The target is a DUF488 domain-containing protein from Caenispirillum salinarum. The site is an alanine-rich, largely nonpolar helical surface with an adjoining loop, and a 77-residue minibinder lies against it using its first two helices.

Target: MAGLFTIGYEGASLDAFLDELGRAGVTLVVDVRDHPWSRRPEFCRRRLEEALAARGVAYRHDKALGNPKAGREAAKAGDMQAYRAIMAARLASATGVASVARIAEECAHRDIALLCMERNPDMCHRSIVAAAIHAVGAPIPCHLRPGAQLNLL

Starting binder: MDEETARRLARLMRRRARRLEREGVPSEEQIRYLRDFLAFLEMMIEFADEAARPLLRAALENVARRLAEAERRARRR

Modelled complex:
């Protein structure tokens, strides 16, 4: 059964993250970070793609579905109206609609997870992106939570 | 959003809404999906240019009609 998933790596080890994708049967990760970089090197694009490939999971970065700097700044400022408007404009663009339609079509025959950093999907643009993909043909999104995590002081 | 992009989006969403009915999705589930579709269209129409807006408005009206029908069916059960 094909599905649409989201996943965030905040507070999860790389192994816990990969294990959760495996349990869900995900075969493609679409990275929706505007810039696919992390202070944790294992989640930078190159390293992450290699780790996914070792588990038989394909990787694609889709900047058209990213939360740009202005959107990230609006969210930090608590300006949820501006944040939603910026993401809506991104989704309303020709490349945004094309990306959304492509992923929805791919969900007909493979399990796909949208990737970003935040643990809580409600704090991440991936929920807005997932809702758009669902609206054009994909199943209701399932928000994955990787298991055990290290607490930092 | 330009006219060509709006035409593509409107077509996709109308086909998706029609498929829910043909596949026999229960009325309560149809309501959940159609509310999500409507919310997405309302968000997109704010970014439509003059040529695109009627296309998105027509899609929105189609989804709203289907939602109203699904709601009526759910109340009879």
């Amino acid at each position: 059964m094909a599905g649409l998933f989201t996943i965030g790596y905040e507070g999860a080890s790389l192994d816990a993250f990969l294990d959760e994708l495996g349990r869900a049967g995900v075969t493609l990760v679409v990275d929706v970070r505007d810039h696919p970089w992390s202070r944790r090197p294992e989640f930078c694009r190159r390293r992450l793609e290699e780790a996914l490939a070792a588990r038989g999971v394909a990787y694609r970065h889709d900047k058209a579905l990213g939360n740009p700097k202005a959107g990230r700044e609006a969210a930090k400022a608590g300006d949820m109206q501006a944040y939603r408007a910026i993401m809506a404009a991104r989704l309303a663009s020709a490349t945004g609609v094309a990306s959304v339609a492509r992923i929805a079509e791919e969900c007909a025959h493979r399990d796909i997870a949208l990737l970003c950093m935040e643990r809580n999907p409600d704090m991440c643009h991936r929920s807005i992106v997932a809702a758009a993909i669902h609206a054009v043909g994909a199943p209701i999104p399932c928000h994955l939570r990787p298991g055990a995590q290290l607490n930092l002081l | 959003m330009d006219e060509e992009t709006a035409r593509r989006l409107a077509r996709l969403m109308r086909r998706r809404a029609r498929r829910l009915e043909r596949e026999g999705v229960p009325s309560e589930e149809q309501i959940r999906y159609l509310r999500d579709f409507l919310a997405f269209l309302e968000m997109m129409i704010e970014f439509a240019d003059e040529a695109a807006r009627p296309l998105l408005r027509a899609a929105l009206e189609n989804v709203a009609r289907r939602l109203a029908e699904a709601e009526r069916r759910a109340r009879r059960r």

All structures and binding changes here are predictions, not measurements. Mutations are always in the binder, and every residue numbered 81 or higher belongs to the target.

The first variant changes threonine 5 to tryptophan and arginine 16 to glutamate, both in helix 1. Thr5 touches Val97, while Arg16 lies against Val136 and Gly137 and hydrogen bonds to the Ala138 backbone. The pair is computed to be strongly unfavorable, and no reliable complex emerges. Tryptophan may be too bulky, and glutamate cannot donate arginine's hydrogen bond, so either could be responsible.

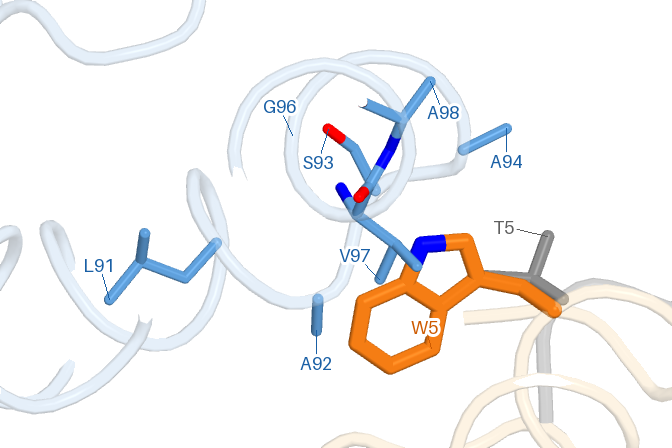
Threonine 5 to tryptophan near Val97, overlaid on the earlier pose, with the old side chain gray, the new one orange and target residues blue. Throughout, dashed lines are the polar contacts of just the one model drawn; the discussion ignores those that don't recur across predictions.

Next come methionine 43 to phenylalanine in helix 2 and glutamate 69 to arginine in helix 3. Met43 touches Ala88, and Glu69 has no lasting target contact. This variant is computed to be favorable and becomes the working design. Phe43 keeps Ala88 and adds Arg84 and Ile128, while nearby Phe40 gains Leu91 and Ala131. Arg69 stays off the interface, so the ring's broader packing is the likelier explanation, though the mutations are not tested separately.

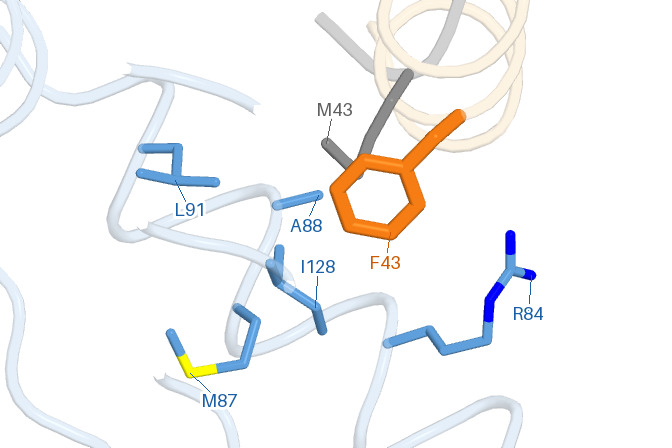
Methionine 43 to phenylalanine, with Arg84, Ala88 and Ile128.

Methionine 1 to threonine is paired with phenylalanine 40 to valine. The N-terminal Met1 touches Ala92, and Phe40 spans Leu91, Ala131, Ala132 and Ala135. The result is computed to be very unfavorable, with no dependable placement of the binder. Valine is probably too short to replace the ring, although losing Met1 may contribute.

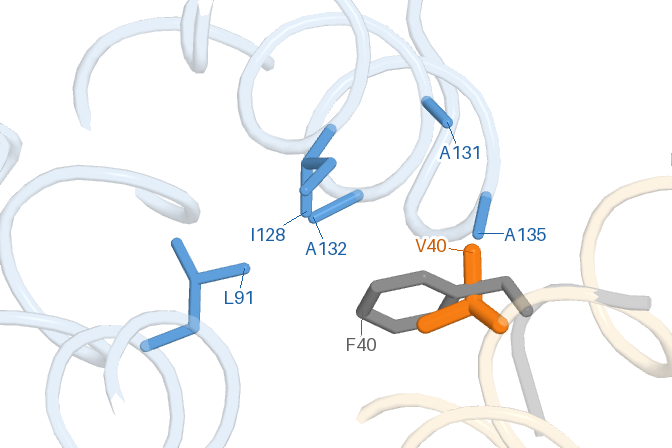
Phenylalanine 40 to valine, facing Leu91, Ala131, Ala132 and Ala135.

Aspartate 36 to glutamate lengthens a helix 2 side chain that rests against His134 and hydrogen bonds to it. This alone is computed to be strongly unfavorable. Glu36 only grazes the histidine, and Arg16 loses its bond to Ala138. Since the charge is unchanged, the interaction seems to depend on aspartate's exact reach.

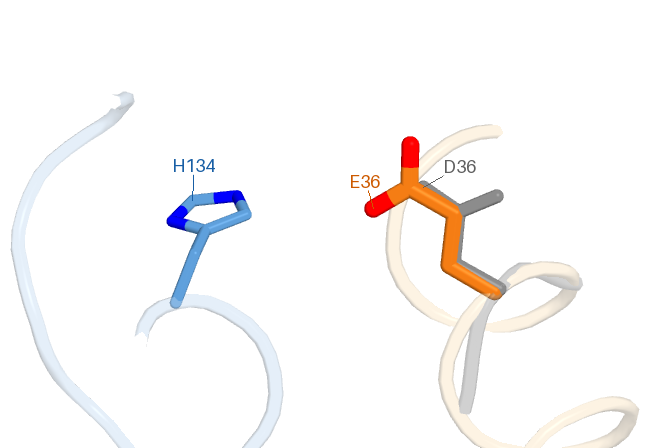
Aspartate 36 to glutamate beside His134, with the old binder overlaid on the new pose.

In helix 1, methionine 13 to isoleucine alters a contact with Ala135. It is computed to be favorable and is carried forward. Ile13 meets the same alanine, and Arg16 gains a hydrogen bond to the Gly137 backbone. A less flexible side chain may provide the same packing at a lower entropic cost.

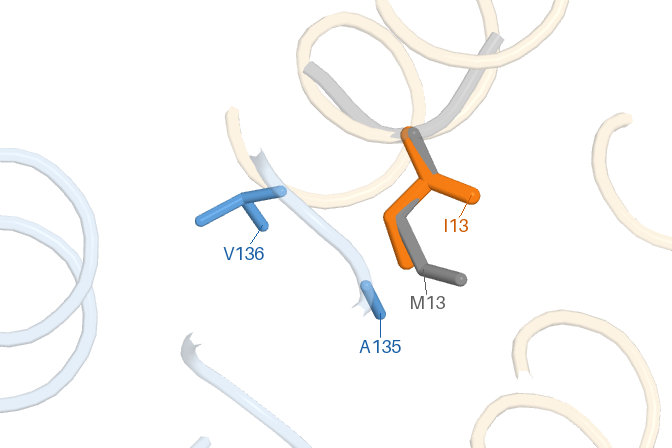
Methionine 13 to isoleucine, next to Ala135 and Val136.

Phenylalanine 37 to tryptophan comes with methionine 44 to glycine, both in helix 2. Phe37 contacts His134 and Ala135, and Met44 covers Ala88, Leu91 and Ala92. Together they are computed to be highly unfavorable, leaving no well-defined binding mode. Glycine removes a nonpolar side chain and tends to destabilize helices, while tryptophan may crowd its neighbors.

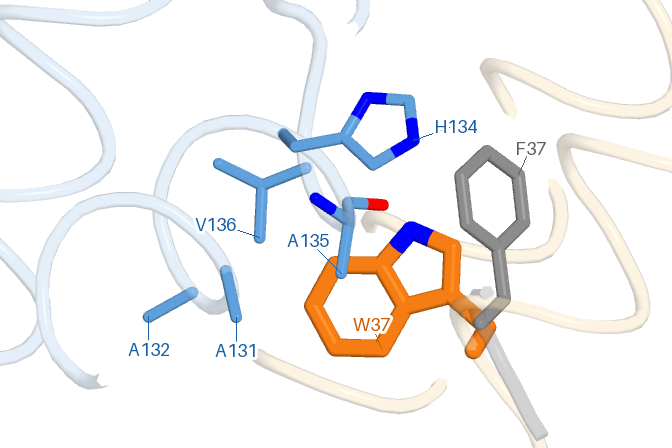
Phenylalanine 37 to tryptophan near His134 and Ala135, overlaid on the earlier pose.

Arginine 8 to leucine and leucine 12 to isoleucine change helix 1 residues that touch Val97 and Val136, respectively. The combination is computed to be unfavorable. Ile12 keeps Val136, but Leu8 makes no consistent contact, Thr5 leaves Val97, and Arg16 rearranges its backbone hydrogen bonds. Helix 1 may be sitting differently, through either mutation.

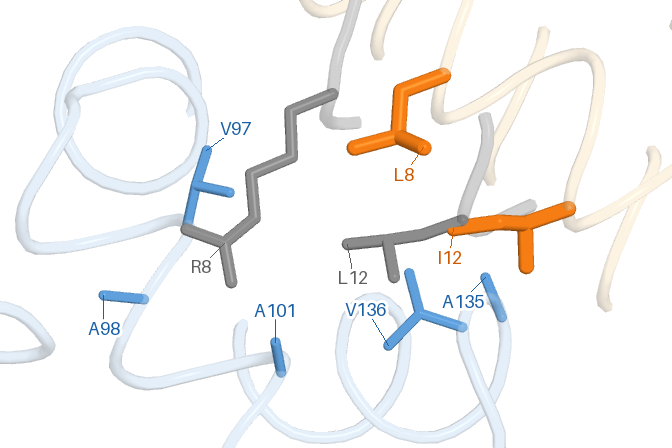
Arginine 8 to leucine and leucine 12 to isoleucine, with Val97, Ala101 and Val136.

Another variant takes tyrosine 33 to glutamine and phenylalanine 40 to glutamine. Tyr33 lies on His134 and Ile140, and Phe40 on Leu91 and the alanines around Ala132. This is computed to be strongly unfavorable, and the binder cannot be placed with confidence. A polar amide is probably a poor match for the nonpolar patch under Phe40, though Tyr33 is lost too.

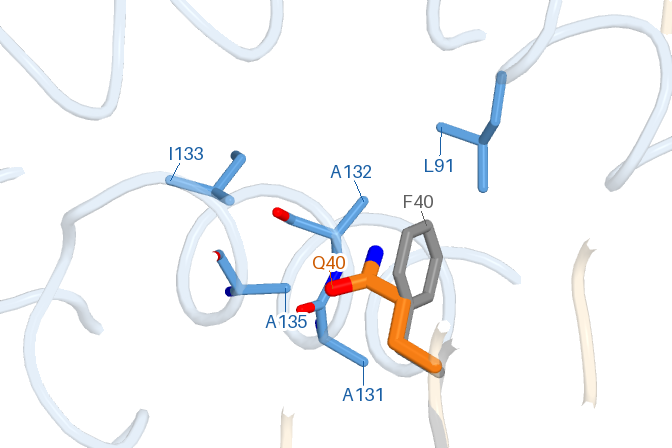
Phenylalanine 40 to glutamine near Leu91, Ala132 and Ala135, overlaid on the earlier pose.

Arginine 16 to phenylalanine is tried with phenylalanine 37 to glutamine. Arg16 contacts Val136 and bonds to the Gly137 and Ala138 backbone, while Phe37 touches His134 and Ala135. The exchange is computed to be favorable, and both mutations enter the working design. Phe16 lies over Val136 and Gly137, and Gln37 hydrogen bonds to the Ala135 backbone. Arg32 and Tyr33 pick up Ile140 and Pro139, respectively, although Phe40 gives up Leu91 and Ala131. A ring may suit the exposed surface at the glycine, and an amide can satisfy a free carbonyl near a helix end, but neither can be credited alone.

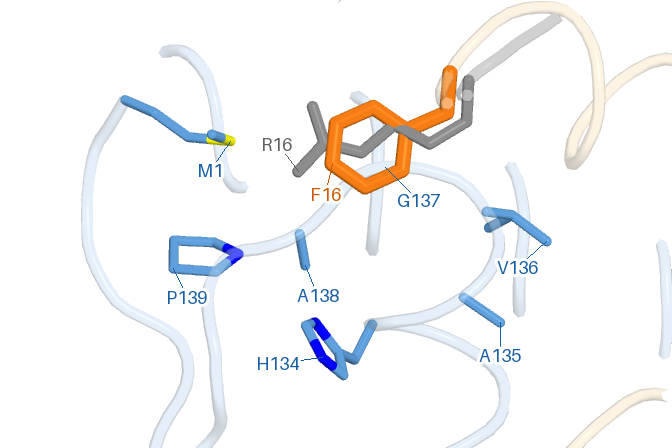
Arginine 16 to phenylalanine, with Val136, Gly137 and Ala138.

Phenylalanine 16 to arginine is then combined with phenylalanine 47 to alanine. Phe16 covers Val136 and Gly137, and Phe47, in helix 2, touches Gln81, Arg84, Ala85 and Ala88. The outcome is computed to be unfavorable. Arg16 returns without its former hydrogen bonds, and Ala47 reaches only Ala85. Losing either ring could account for the decline.

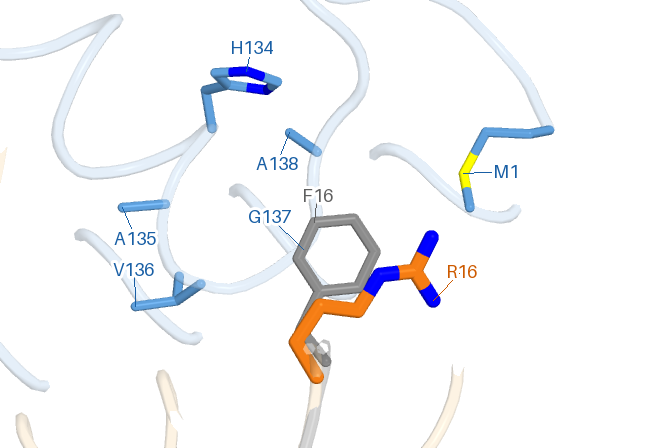
Phenylalanine 16 to arginine, beside Val136 and Gly137.

Phenylalanine 40 to glutamine and phenylalanine 43 to lysine replace neighboring rings, the former on Ala132 and Ala135, the latter on Arg84, Ala88 and Ile128. This is computed to be very unfavorable, and no credible bound arrangement is found. The likely cause is lost nonpolar packing, perhaps compounded by a positive charge near Arg84.

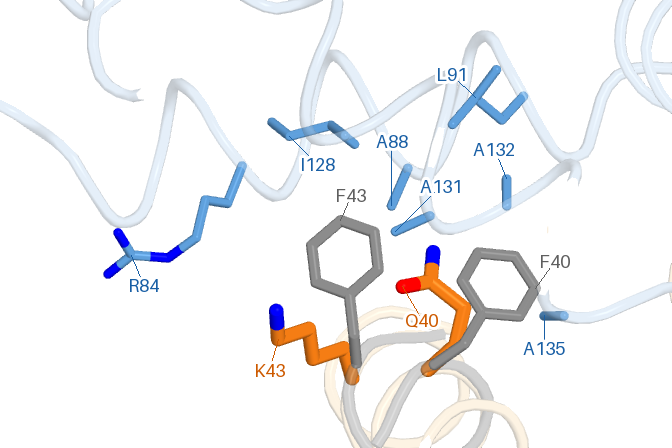
Phenylalanine 40 to glutamine and phenylalanine 43 to lysine, with Arg84, Ile128 and Ala132.

Tyrosine 33 to leucine changes only the residue lying across His134, Pro139 and Ile140. It is computed to be roughly neutral, and the working design keeps tyrosine. Leu33 merely brushes His134, which suggests that the ring's contacts add little.

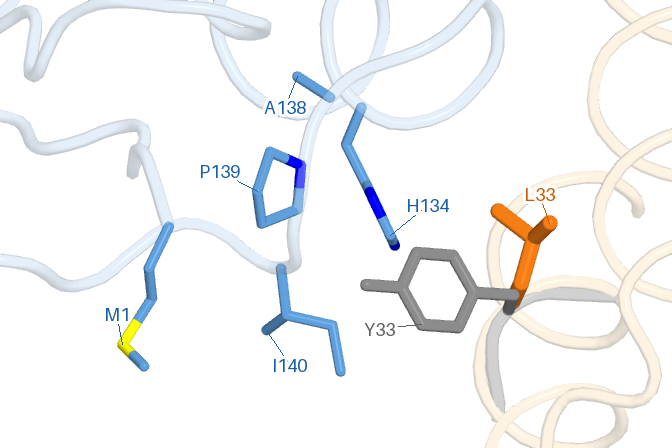
Tyrosine 33 to leucine, near His134, Pro139 and Ile140.

Leucine 12 to isoleucine now accompanies aspartate 36 to tyrosine. Leu12 touches Ala101 and Val136, and Asp36 bonds to His134. The pair is computed to be strongly unfavorable. Ile12 retains only Val136, and Tyr36 rests against Ala131 and His134 without the hydrogen bond. Losing that bond would fit the Glu36 result, though Ile12 may share the blame.

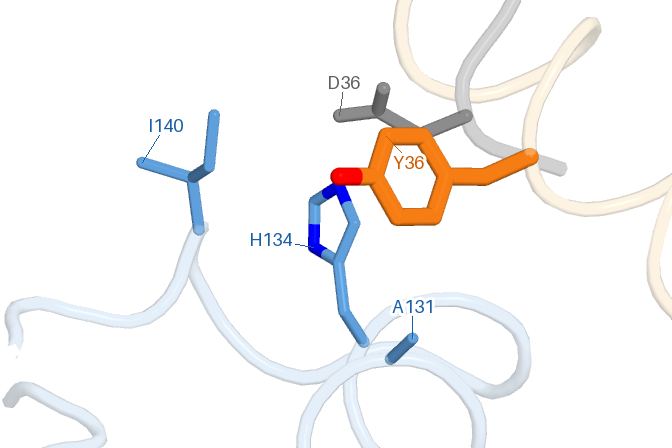
Aspartate 36 to tyrosine, with Ala131, His134 and Ile140.

Glutamate 46 to arginine reverses the charge of a helix 2 residue that forms a salt bridge with Arg84. Computed binding is essentially unchanged, and Glu46 stays. Arg46 has only a glancing contact with Gln81. The bridge appears dispensable, as solvent-exposed ion pairs often are.

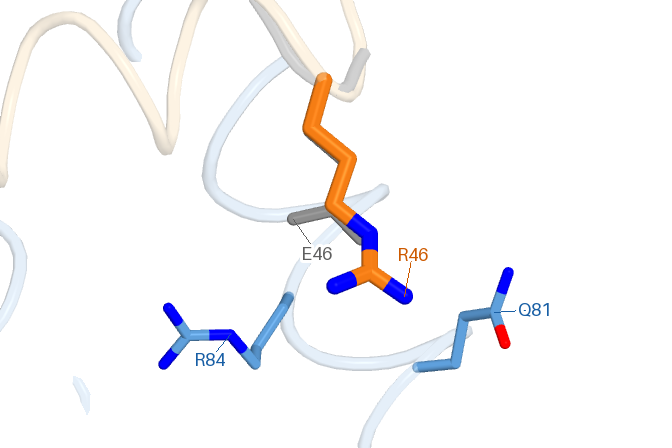
Glutamate 46 to arginine, beside Gln81 and Arg84.

Glutamine 37 to asparagine is paired with methionine 44 to isoleucine. Gln37 touches and bonds to Ala135, while Met44 spans Ala88, Leu91 and Ala92. The variant is computed to be highly unfavorable. Asn37 keeps the hydrogen bond but not the packing, and Ile44 loses Leu91 and scarcely reaches the alanines. Both replacements may simply be too short.

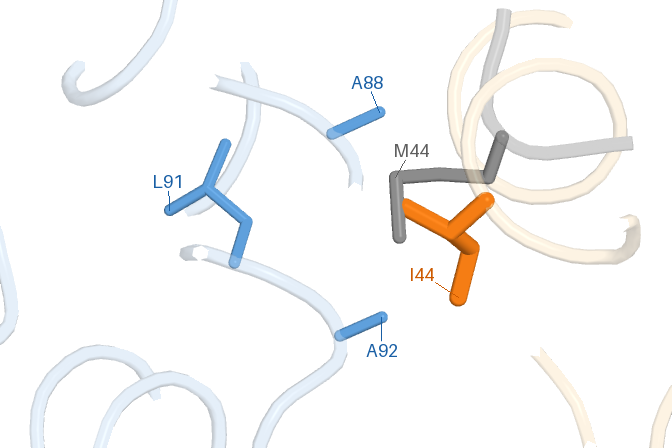
Methionine 44 to isoleucine, facing Ala88, Leu91 and Ala92.

Threonine 5 to glutamate and phenylalanine 47 to asparagine alter the contact with Val97 and the packing from Gln81 to Ala88. Their net effect is computed to be about neutral, and neither is kept. Glu5 moves to Ser93 and Ala94. Asn47 touches Ala85 and Ala88 and bonds to the Ala85 backbone, while Phe40 regains Leu91 and Ala131. These gains may offset the missing ring.

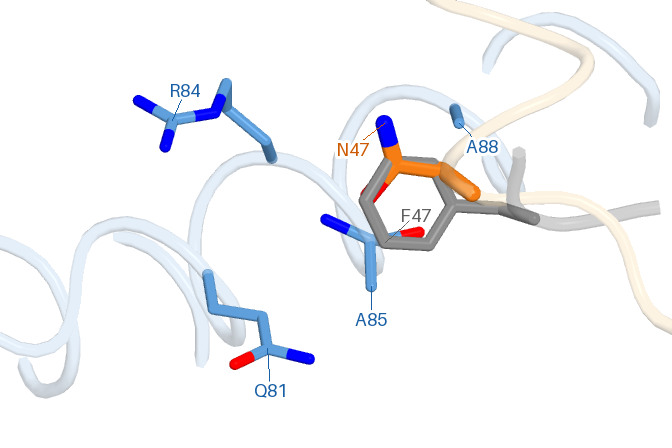
Phenylalanine 47 to asparagine, with Gln81, Arg84, Ala85 and Ala88.

The best design overall carries Ile13, Phe16, Gln37, Phe43 and Arg69. It is computed to be far more favorable than the start, with a confidently predicted interface.

Final binder: MDEETARRLARLIRRFARRLEREGVPSEEQIRYLRDQLAFLEFMIEFADEAARPLLRAALENVARRLARAERRARRR

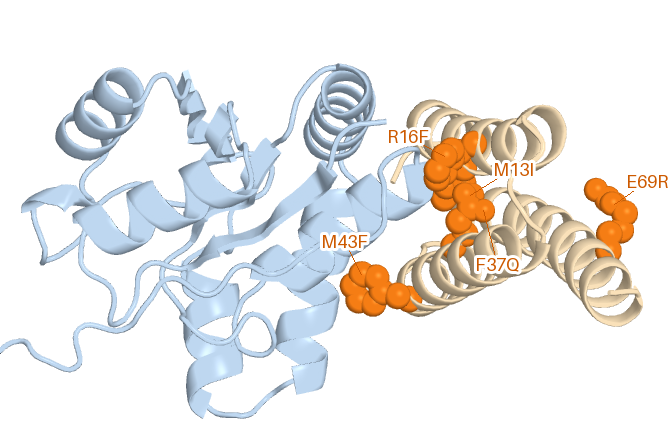
The whole complex, with the target pale blue, the binder pale orange and side chains that differ from the start as orange spheres.

For this target, the predictions favor large nonpolar side chains at binder positions 40, 43 and 44, here two phenylalanines and a methionine, reaching the alanines around Leu91 and Ile128. They also favor Leu12, Ile13 and Phe16 along Ala135 to Gly137, with precisely sized polar groups alongside: aspartate at 36 for His134, and glutamine at 37 for the Ala135 backbone. The evidence is cleanest for Ile13 and Asp36, since the other preferences come from paired mutations.

The predictions argue against lengthening Asp36, and against small or polar residues in the nonpolar center. They leave more freedom at the edges, where position 33 accepts leucine, 46 tolerates a charge reversal, and 47 can be asparagine, at least alongside Glu5.